# Designing a minibinder for an HNH domain protein

The target is an HNH domain-containing protein from Alphaproteobacteria, and the sequence used here may be just one domain of it. Its binding site is mostly helical, with some strand and loop, and mixes hydrophobic patches with histidines and charged side chains.

Target sequence: MAGKGIDVITTFCCMPKINVRYTVASKEQRDQRRNYYHDVVRKQFASHLATHHAEKLRILGIPEEQITIMRDRGEGPEGYNIHHKIPLHAGGTNDFSNLILMRADLHCHLHRFVDAKILGLKVGKSRDVVLPFLEGEVCFMQPWKQPGWNPNAPLPVPPSSCWG

The starting design is a 92-residue minibinder: MSIREQILETLAEMIGVNPSKYDADNNNDLLRLAMILSRRGVYILSYNDDDDDDDDRSYRIPLLEFLAFLLEDGEENEETFSEFLKALRRRR

A model of the two together, with the target as the first chain:
């Protein structure tokens, strides 16, 4: 527990945000979109990233061998997840504009952030929540607009407290 | 009593400290109490039946992280604060 939670808190508290009217989609719709994502779209997006955004993948430090596998087989790179900017749980789509490649550890913490905001929200109900603003198709850990952040670096130590 | 004051009293009760020594409108006071409980292993279990990348899991969110995320939204999110208070009262 020792320091990792603090670093994650500071990272998300300092990220640019967007107001979202979060409406929980029916389980049937979410399951249909999730199945189609896994059957079709995930591979297409991974190949798309390797074909059209290879330089960004190299900046992340993804080996050429993995970039080739992404392009040819549609397999996502090790240590990364593809995230829906508007979650499927919220009725988000599988459009590439709603997808972003993200480190798996950051993705896990992002889900915790979202889950805290929507605690207790039931199917068909809405809540106005403030979520991180994610831009582009490749996430470099910090808001990529933030000055001084090196996209090839490990998750930086966040600036001093966002707690107050 | 405000929702923030109810959260403060609940946190203080769980720790065993006097809530009158803390200010419910001071985010750092609430976060300090949540940190103590997090170090004792207190967490909120999230409802995660939809994971973007095939990872369909419940998350154990340490209390410090949970509260920090809520406090970022401020008072406008009274519904979320109320759900947090319910979850606190259930205690793990």
């Amino acid at each position: 527990m020792a320091g990792k939670g603090i670093d994650v808190i500071t990272t998300f508290c300092c990220m640019p945000k967007i107001n979202v009217r979060y409406t929980v989609a029916s389980k049937e719709q979410r399951d249909q979109r999730r199945n189609y994502y896994h059957d079709v779209v995930r591979k297409q997006f991974a190949s798309h990233l390797a074909t059209h955004h290879a330089e960004k993948l190299r900046i992340l430090g993804i080996p050429e061998e993995q970039i080739t596998i992404m392009r040819d087989r549609g397999e996502g790179p090790e240590g990364y997840n593809i995230h829906h900017k508007i979650p499927l749980h919220a009725g988000g789509t599988n459009d590439f504009s709603n997808l972003i490649l993200m480190r798996a550890d950051l993705h896990c913490h992002l889900h915790r952030f979202v889950d805290a905001k929507i605690l207790g929200l039931k199917v068909g109900k809405s809540r106005d929540v403030v979520l991180p603003f994610l831009e582009g198709e490749v996430c470099f850990m910090q808001p990529w607009k933030q000055p001084g952040w090196n996209p090839n670096a490990p998750l930086p130590v966040p600036p001093s407290s966002c707690w107050g | 009593m405000s929702i923030r004051e109810q959260i403060l009293e609940t946190l203080a009760e769980m720790i065993g400290v006097n809530p009158s020594k803390y200010d419910a409108d001071n985010n750092n006071d609430l976060l300090r109490l949540a940190m103590i409980l997090s170090r004792r292993g207190v967490y909120i279990l999230s409802y995660n039946d939809d994971d973007d990348d095939d990872d369909d899991r419940s998350y154990r969110i340490p209390l410090l992280e949970f509260l920090a995320f809520l406090l970022e939204d401020g008072e406008e999110n009274e519904e979320t604060f109320s759900e947090f208070l319910k979850a606190l009262r259930r205690r793990r």

All structures and effects described here come from computational prediction, not from measurement. Each candidate makes a pair of substitutions in the binder and is compared with the running best, which is initially the starting design.

1. Pro62 to Ile, in the second strand, and Glu65 to Pro, in the third helix, are predicted to be strongly deleterious. Pro62 only grazes target Arg112, but Glu65 forms a salt bridge with it and packs against target Gly5 and Ile9. The candidate has no reliable pose, so its contacts cannot be read. Proline lacks the backbone NH that helices use for hydrogen bonding, which makes position 65 the likelier culprit. The starting design stays.

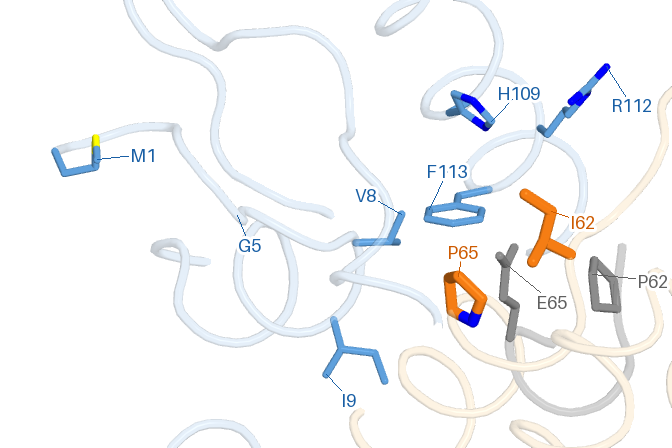
Glu65 to Pro and Pro62 to Ile near target Gly5, Ile9 and Arg112, with old side chains in gray, new ones in orange and target residues in blue. Only one of the repeated predictions is pictured each time, with dashes for its possible hydrogen bonds; the discussion ignores those that don't recur across predictions.

2. With Asp49 to Ser in the binder's acidic loop and Glu72 to Asp in the third helix, the modelled interaction gets stronger. Asp49 has a salt bridge to target Arg30. In a shifted pose, Ser49 instead packs on target His89 and hydrogen bonds to target His111 and Asp115, taking over the Asp115 contact from binder Ser46. A small, neutral hydroxyl plausibly fits beside that acid where another carboxylate would be repelled. Asp72 keeps the glutamate's contacts with target Cys13 and Lys17, so serine seems the likelier source of the gain. This becomes the running best.

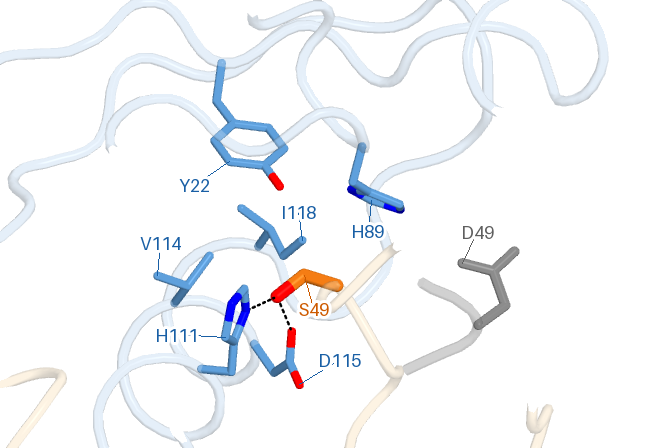
Asp49 to Ser near target His89, His111 and Asp115, with the old binder laid onto the new pose.

3. For Ser49 to Leu, with Arg60 to Asp in the second strand, the predicted effect is negative. Leucine has no hydroxyl, and it trades serine's hydrogen bonds to target His111 and Asp115 for glancing contact with target Arg30 and His89. Position 60 only brushes target Arg112 either way. This polar spot appears to suit serine better, and the running best is unchanged.

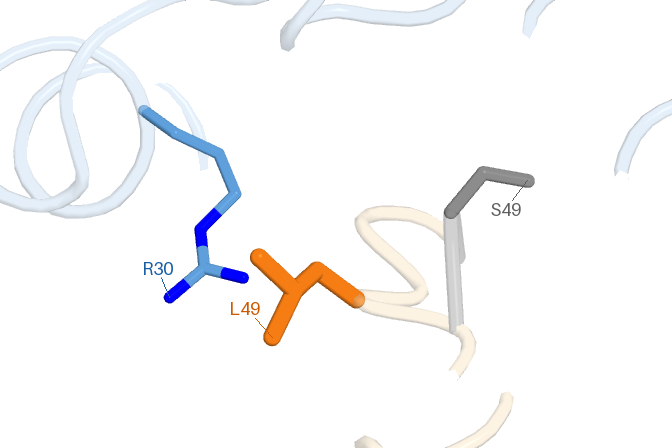
Ser49 to Leu near target Arg30, with the old binder laid onto the new pose.

4. Tyr59 to Phe in the second strand and Glu79 to Ala in the fourth helix make the modelled interaction weaker. Tyr59 lightly touches target Asp115, whereas Phe59 packs on target Arg112. Alanine, short and uncharged, gives up Glu79's packing and salt bridge with target Arg127, and binder Asp54 loses its salt bridge to target Arg34. The missing charge pairs may outweigh the new packing. Neither substitution is kept.

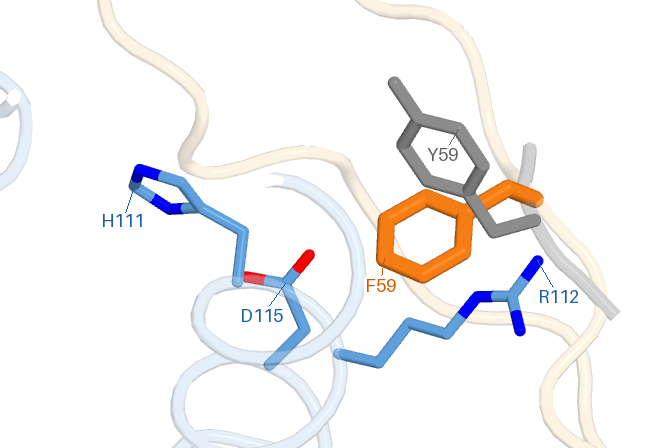
Tyr59 to Phe beside target His111, Arg112 and Asp115.

5. Ser46 to Arg in the first strand, together with Glu83 to Leu in the fourth helix, has a large negative predicted effect. In the running best, Ser46 sits at the edge of target Asp115 and Glu83 rests on target Leu119 and Gly120. Arginine near an acid and leucine near a leucine look reasonable on paper, yet no dependable pose emerges, leaving no contacts to explain the result. The pair is dropped.

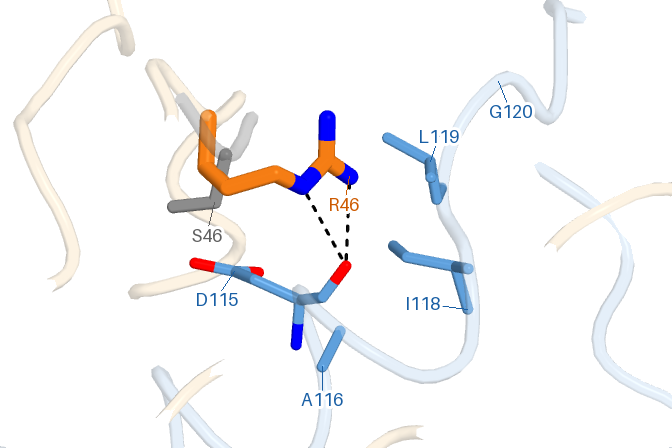
Ser46 to Arg near target Asp115, Ile118 and Leu119.

6. The modelled interaction gets much weaker with Arg32 to Thr in the second helix and Leu70 to Phe in the third. Position 32 has no consistent target contact in either form. Leu70 skims target Ala116 and Lys117, and Phe70 packs on Ala116. However, binder Phe69 loses contact with target Val8, and binder Asn77 loses its hydrogen bond to the backbone of target Asp128. The bulky ring may disturb its neighbors, or Thr32 may affect the binder's fold. The running best stands.

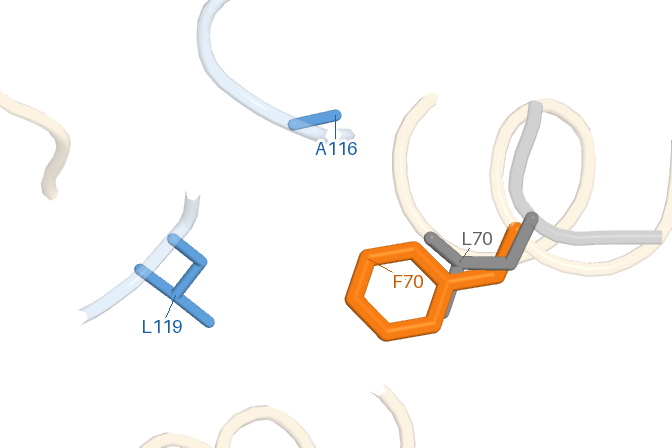
Leu70 to Phe beside target Ala116 and Leu119.

7. Ser58 to Pro, at the end of the acidic loop, and Leu70 to Ile are predicted to be beneficial. Ile70 packs on target Ala116, which leucine only skims, and binder Asp73 gains packing on target Lys117, although binder Phe69 loses a backbone hydrogen bond to that lysine. Phe70 also reaches Ala116, so that contact alone is not enough, and isoleucine's compact shape may matter. Position 58 stays clear of the target, but proline could help by stiffening the loop. Both substitutions are carried forward.

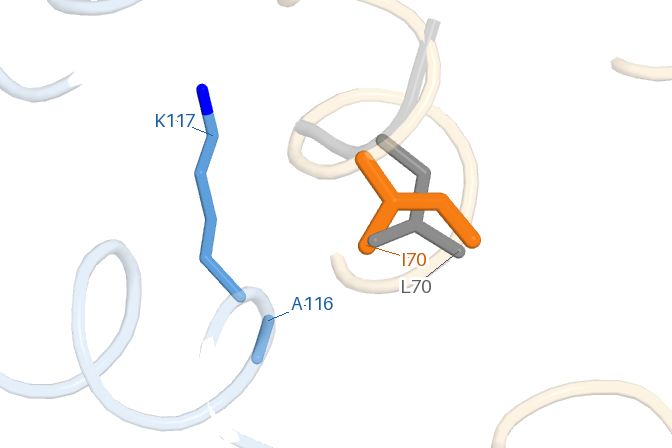
Leu70 to Ile beside target Ala116 and Lys117.

8. Glu79 to Leu and Thr80 to Arg, both in the fourth helix, give a strongly negative predicted effect. Leu79 loses the salt bridge to target Arg127. Arg80 retains threonine's hydrogen bond to the backbone of target Lys117 and adds one to that of target Asp128, but it brings a positive charge close to Arg127. The pose shifts, and binder Tyr59 loses its packing. Replacing attraction with repulsion is a plausible cause, and the candidate is set aside.

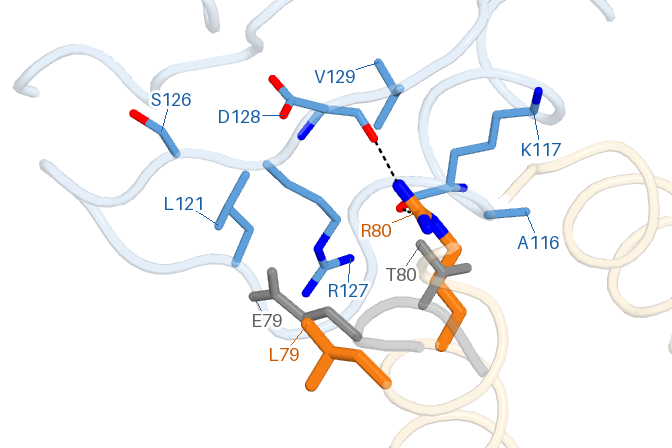
Thr80 to Arg and Glu79 to Leu near target Lys117, Arg127 and Asp128.

9. Tyr47 to Lys in the first strand, with Asp53 to His in the acidic loop, is predicted to be deleterious. Position 47 has only marginal contact with target Asp115 before and after. Asp53 has no stable partner, and His53 just reaches target Arg34. Nearby, binder Asp54 loses its salt bridge to Arg34 while binder Asp51 gains one to target Arg30. These exchanges do not clearly explain the decline. The running best remains.

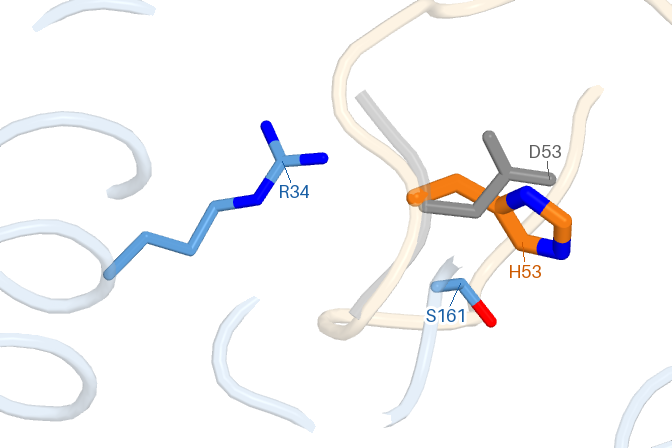
Asp53 to His near target Arg34 and Ser161.

10. For Asn48 to Ser in the acidic loop and Glu65 to Met in the third helix, the predicted effect is positive. Met65 gives up the salt bridge to target Arg112 but extends its packing from target Ile9 to Val8, a hydrophobic surface that should suit its flexible, nonpolar chain. Ser48, like asparagine, hardly touches the target, yet the loop's contacts change. Binder Asp51, Asp52 and Asp55 gain polar contacts with target His84, His38 and Arg30, respectively, while Asp54 loses its bridge to target Arg34. Either substitution could contribute, and both enter the running best.

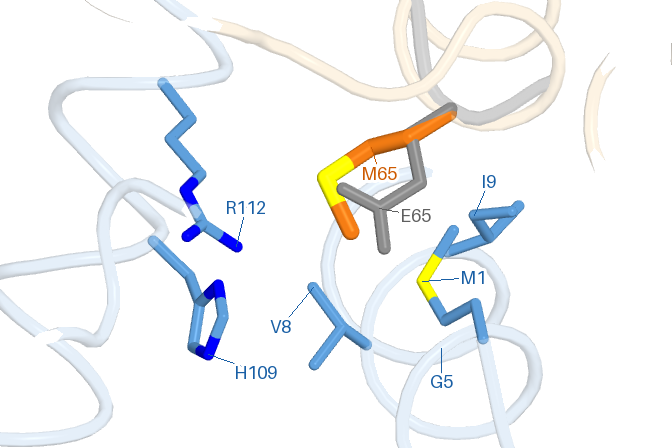
Glu65 to Met beside target Val8, Ile9 and Arg112.

11. Asp53 to Val and Pro62 to Asn are predicted to be neutral. Neither original residue holds a lasting target contact. Val53 only brushes target Arg34, and Asn62 stays out of the interface. Binder Asp51 swaps a hydrogen bond to target His84 for one to the backbone of target His89. Both positions seem to tolerate some change, but the pair is not adopted.

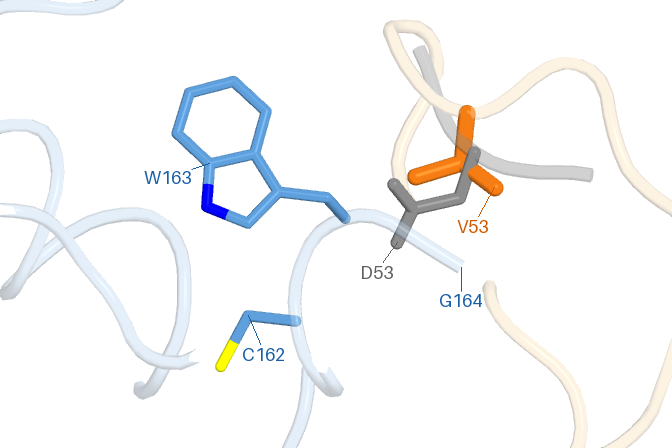
Asp53 to Val near target Cys162, Trp163 and Gly164.

12. With Leu45 to Ile in the first strand and Asp72 back to Glu, the modelled interaction is essentially unchanged. Either side chain at 45 just grazes target Leu119. Glu72 keeps the packing on target Cys13 and the salt bridge to target Lys17, and also reaches target Phe113. Either acid appears to serve here, so the running best is retained.

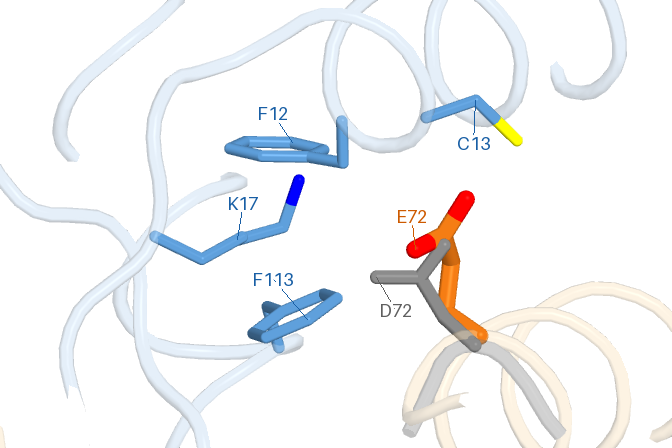
Asp72 to Glu among target Phe12, Cys13, Lys17 and Phe113.

13. Asp51 to Asn in the acidic loop and Leu64 to Asp in the third helix are predicted to be highly deleterious. Asp51 hydrogen bonds with target Arg34, His84 and Leu88 and packs on Leu88, whereas Asn51 retains only a faint contact with Arg34. Asp64 loses leucine's packing on target Ile9, a poor neighbor for a charge. Binder Asp55 also loses its salt bridge to target Arg30. With separate parts of the interface disrupted, the blame cannot be divided. Both are discarded.

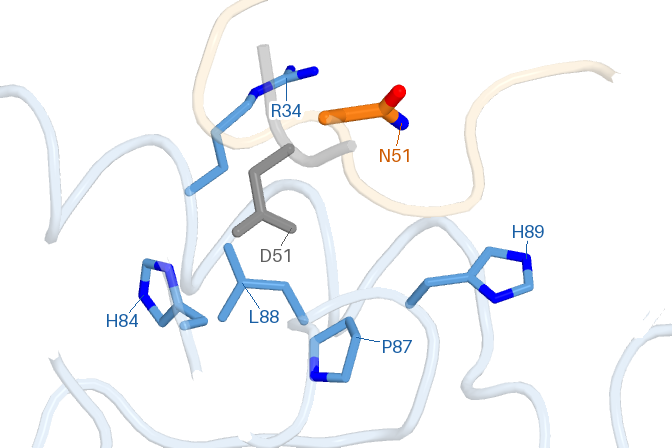
Asp51 to Asn near target Arg34, His84, Leu88 and His89.

14. Phe69 to Glu in the third helix, with Asn77 to Glu in the following loop, makes the modelled interaction far weaker. Phe69 nestles among target Ile9, Phe12, Arg112, Phe113 and Ala116. Glu69 keeps only Phe113 and Ala116, adding a hydrogen bond to target His109. Glu77 leaves target Arg127 and Asp128 for a salt bridge to target Lys117. The pose shifts, and binder Leu64 and Asp72 lose contacts too. Charging a largely hydrophobic pocket probably costs more than the new polar contacts return. The running best holds.

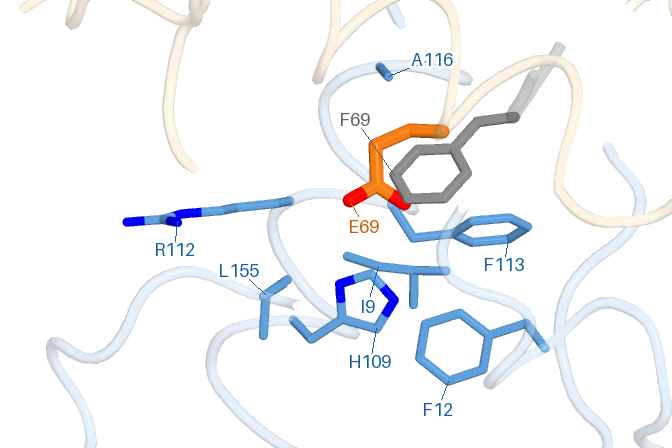
Phe69 to Glu among target Ile9, Phe12, His109, Phe113 and Ala116.

15. Ser48 to His and Asp72 to Trp have a negative predicted effect. Position 48 remains on the fringe of target His89 and Asp115. Trp72 spreads over a broad patch including target Phe12, Phe113 and Val130, but cannot form the salt bridge to target Lys17. Binder Leu64 comes off target Ile9, and Asp52 and Asp55 lose polar contacts. The extra packing apparently fails to compensate, and the pair is not kept.

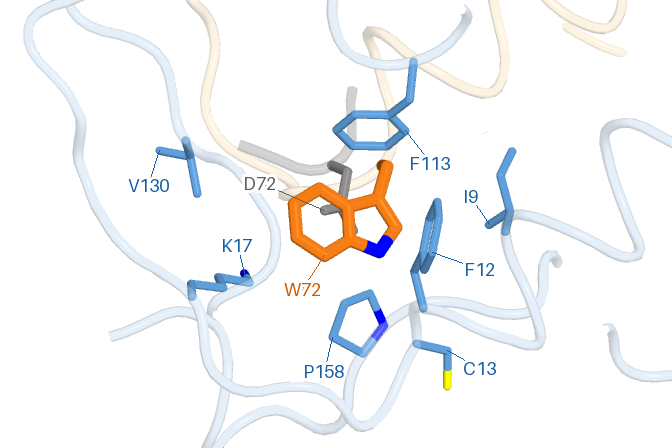
Asp72 to Trp among target Phe12, Lys17, Phe113 and Val130.

The best design overall is candidate 10, which carries Asn48 to Ser, Asp49 to Ser, Ser58 to Pro, Glu65 to Met, Leu70 to Ile and Glu72 to Asp. Its interface is confidently modelled, and its predicted interaction is far stronger than the starting design's.

Final sequence: MSIREQILETLAEMIGVNPSKYDADNNNDLLRLAMILSRRGVYILSYSSDDDDDDDRPYRIPLLMFLAFILDDGEENEETFSEFLKALRRRR

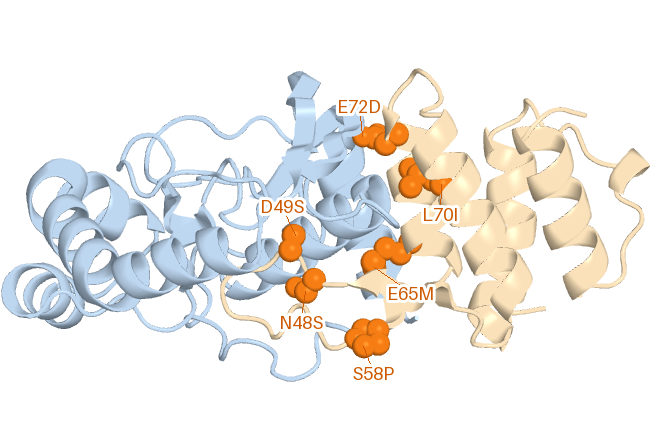
The final complex, with the target in pale blue, the binder in pale orange and side chains that differ from the start as orange spheres.

Because substitutions come in pairs, preferences at single positions are inferences. The predictions favor a hydrophobic face on the binder's third helix: Leu64 and Met65 against target Ile9, Phe69 in the pocket by target Phe12 and Phe113, and a compact Ile70 against target Ala116. Around it, they favor acids facing the target's basic residues, with Asp or Glu at binder position 72 for Lys17, Asp73 for Lys117 and Glu79 for Arg127. In the loop, they favor a small hydroxyl at 49 for target His111 and Asp115, and aspartates at 51, 52 and 55 for target His84, His38 and Arg30.

The predictions argue against proline at binder position 65, acids at 64 or 69, leucine at 49, large rings at 70 or 72, and removing the acid or adding a positive charge near target Arg127.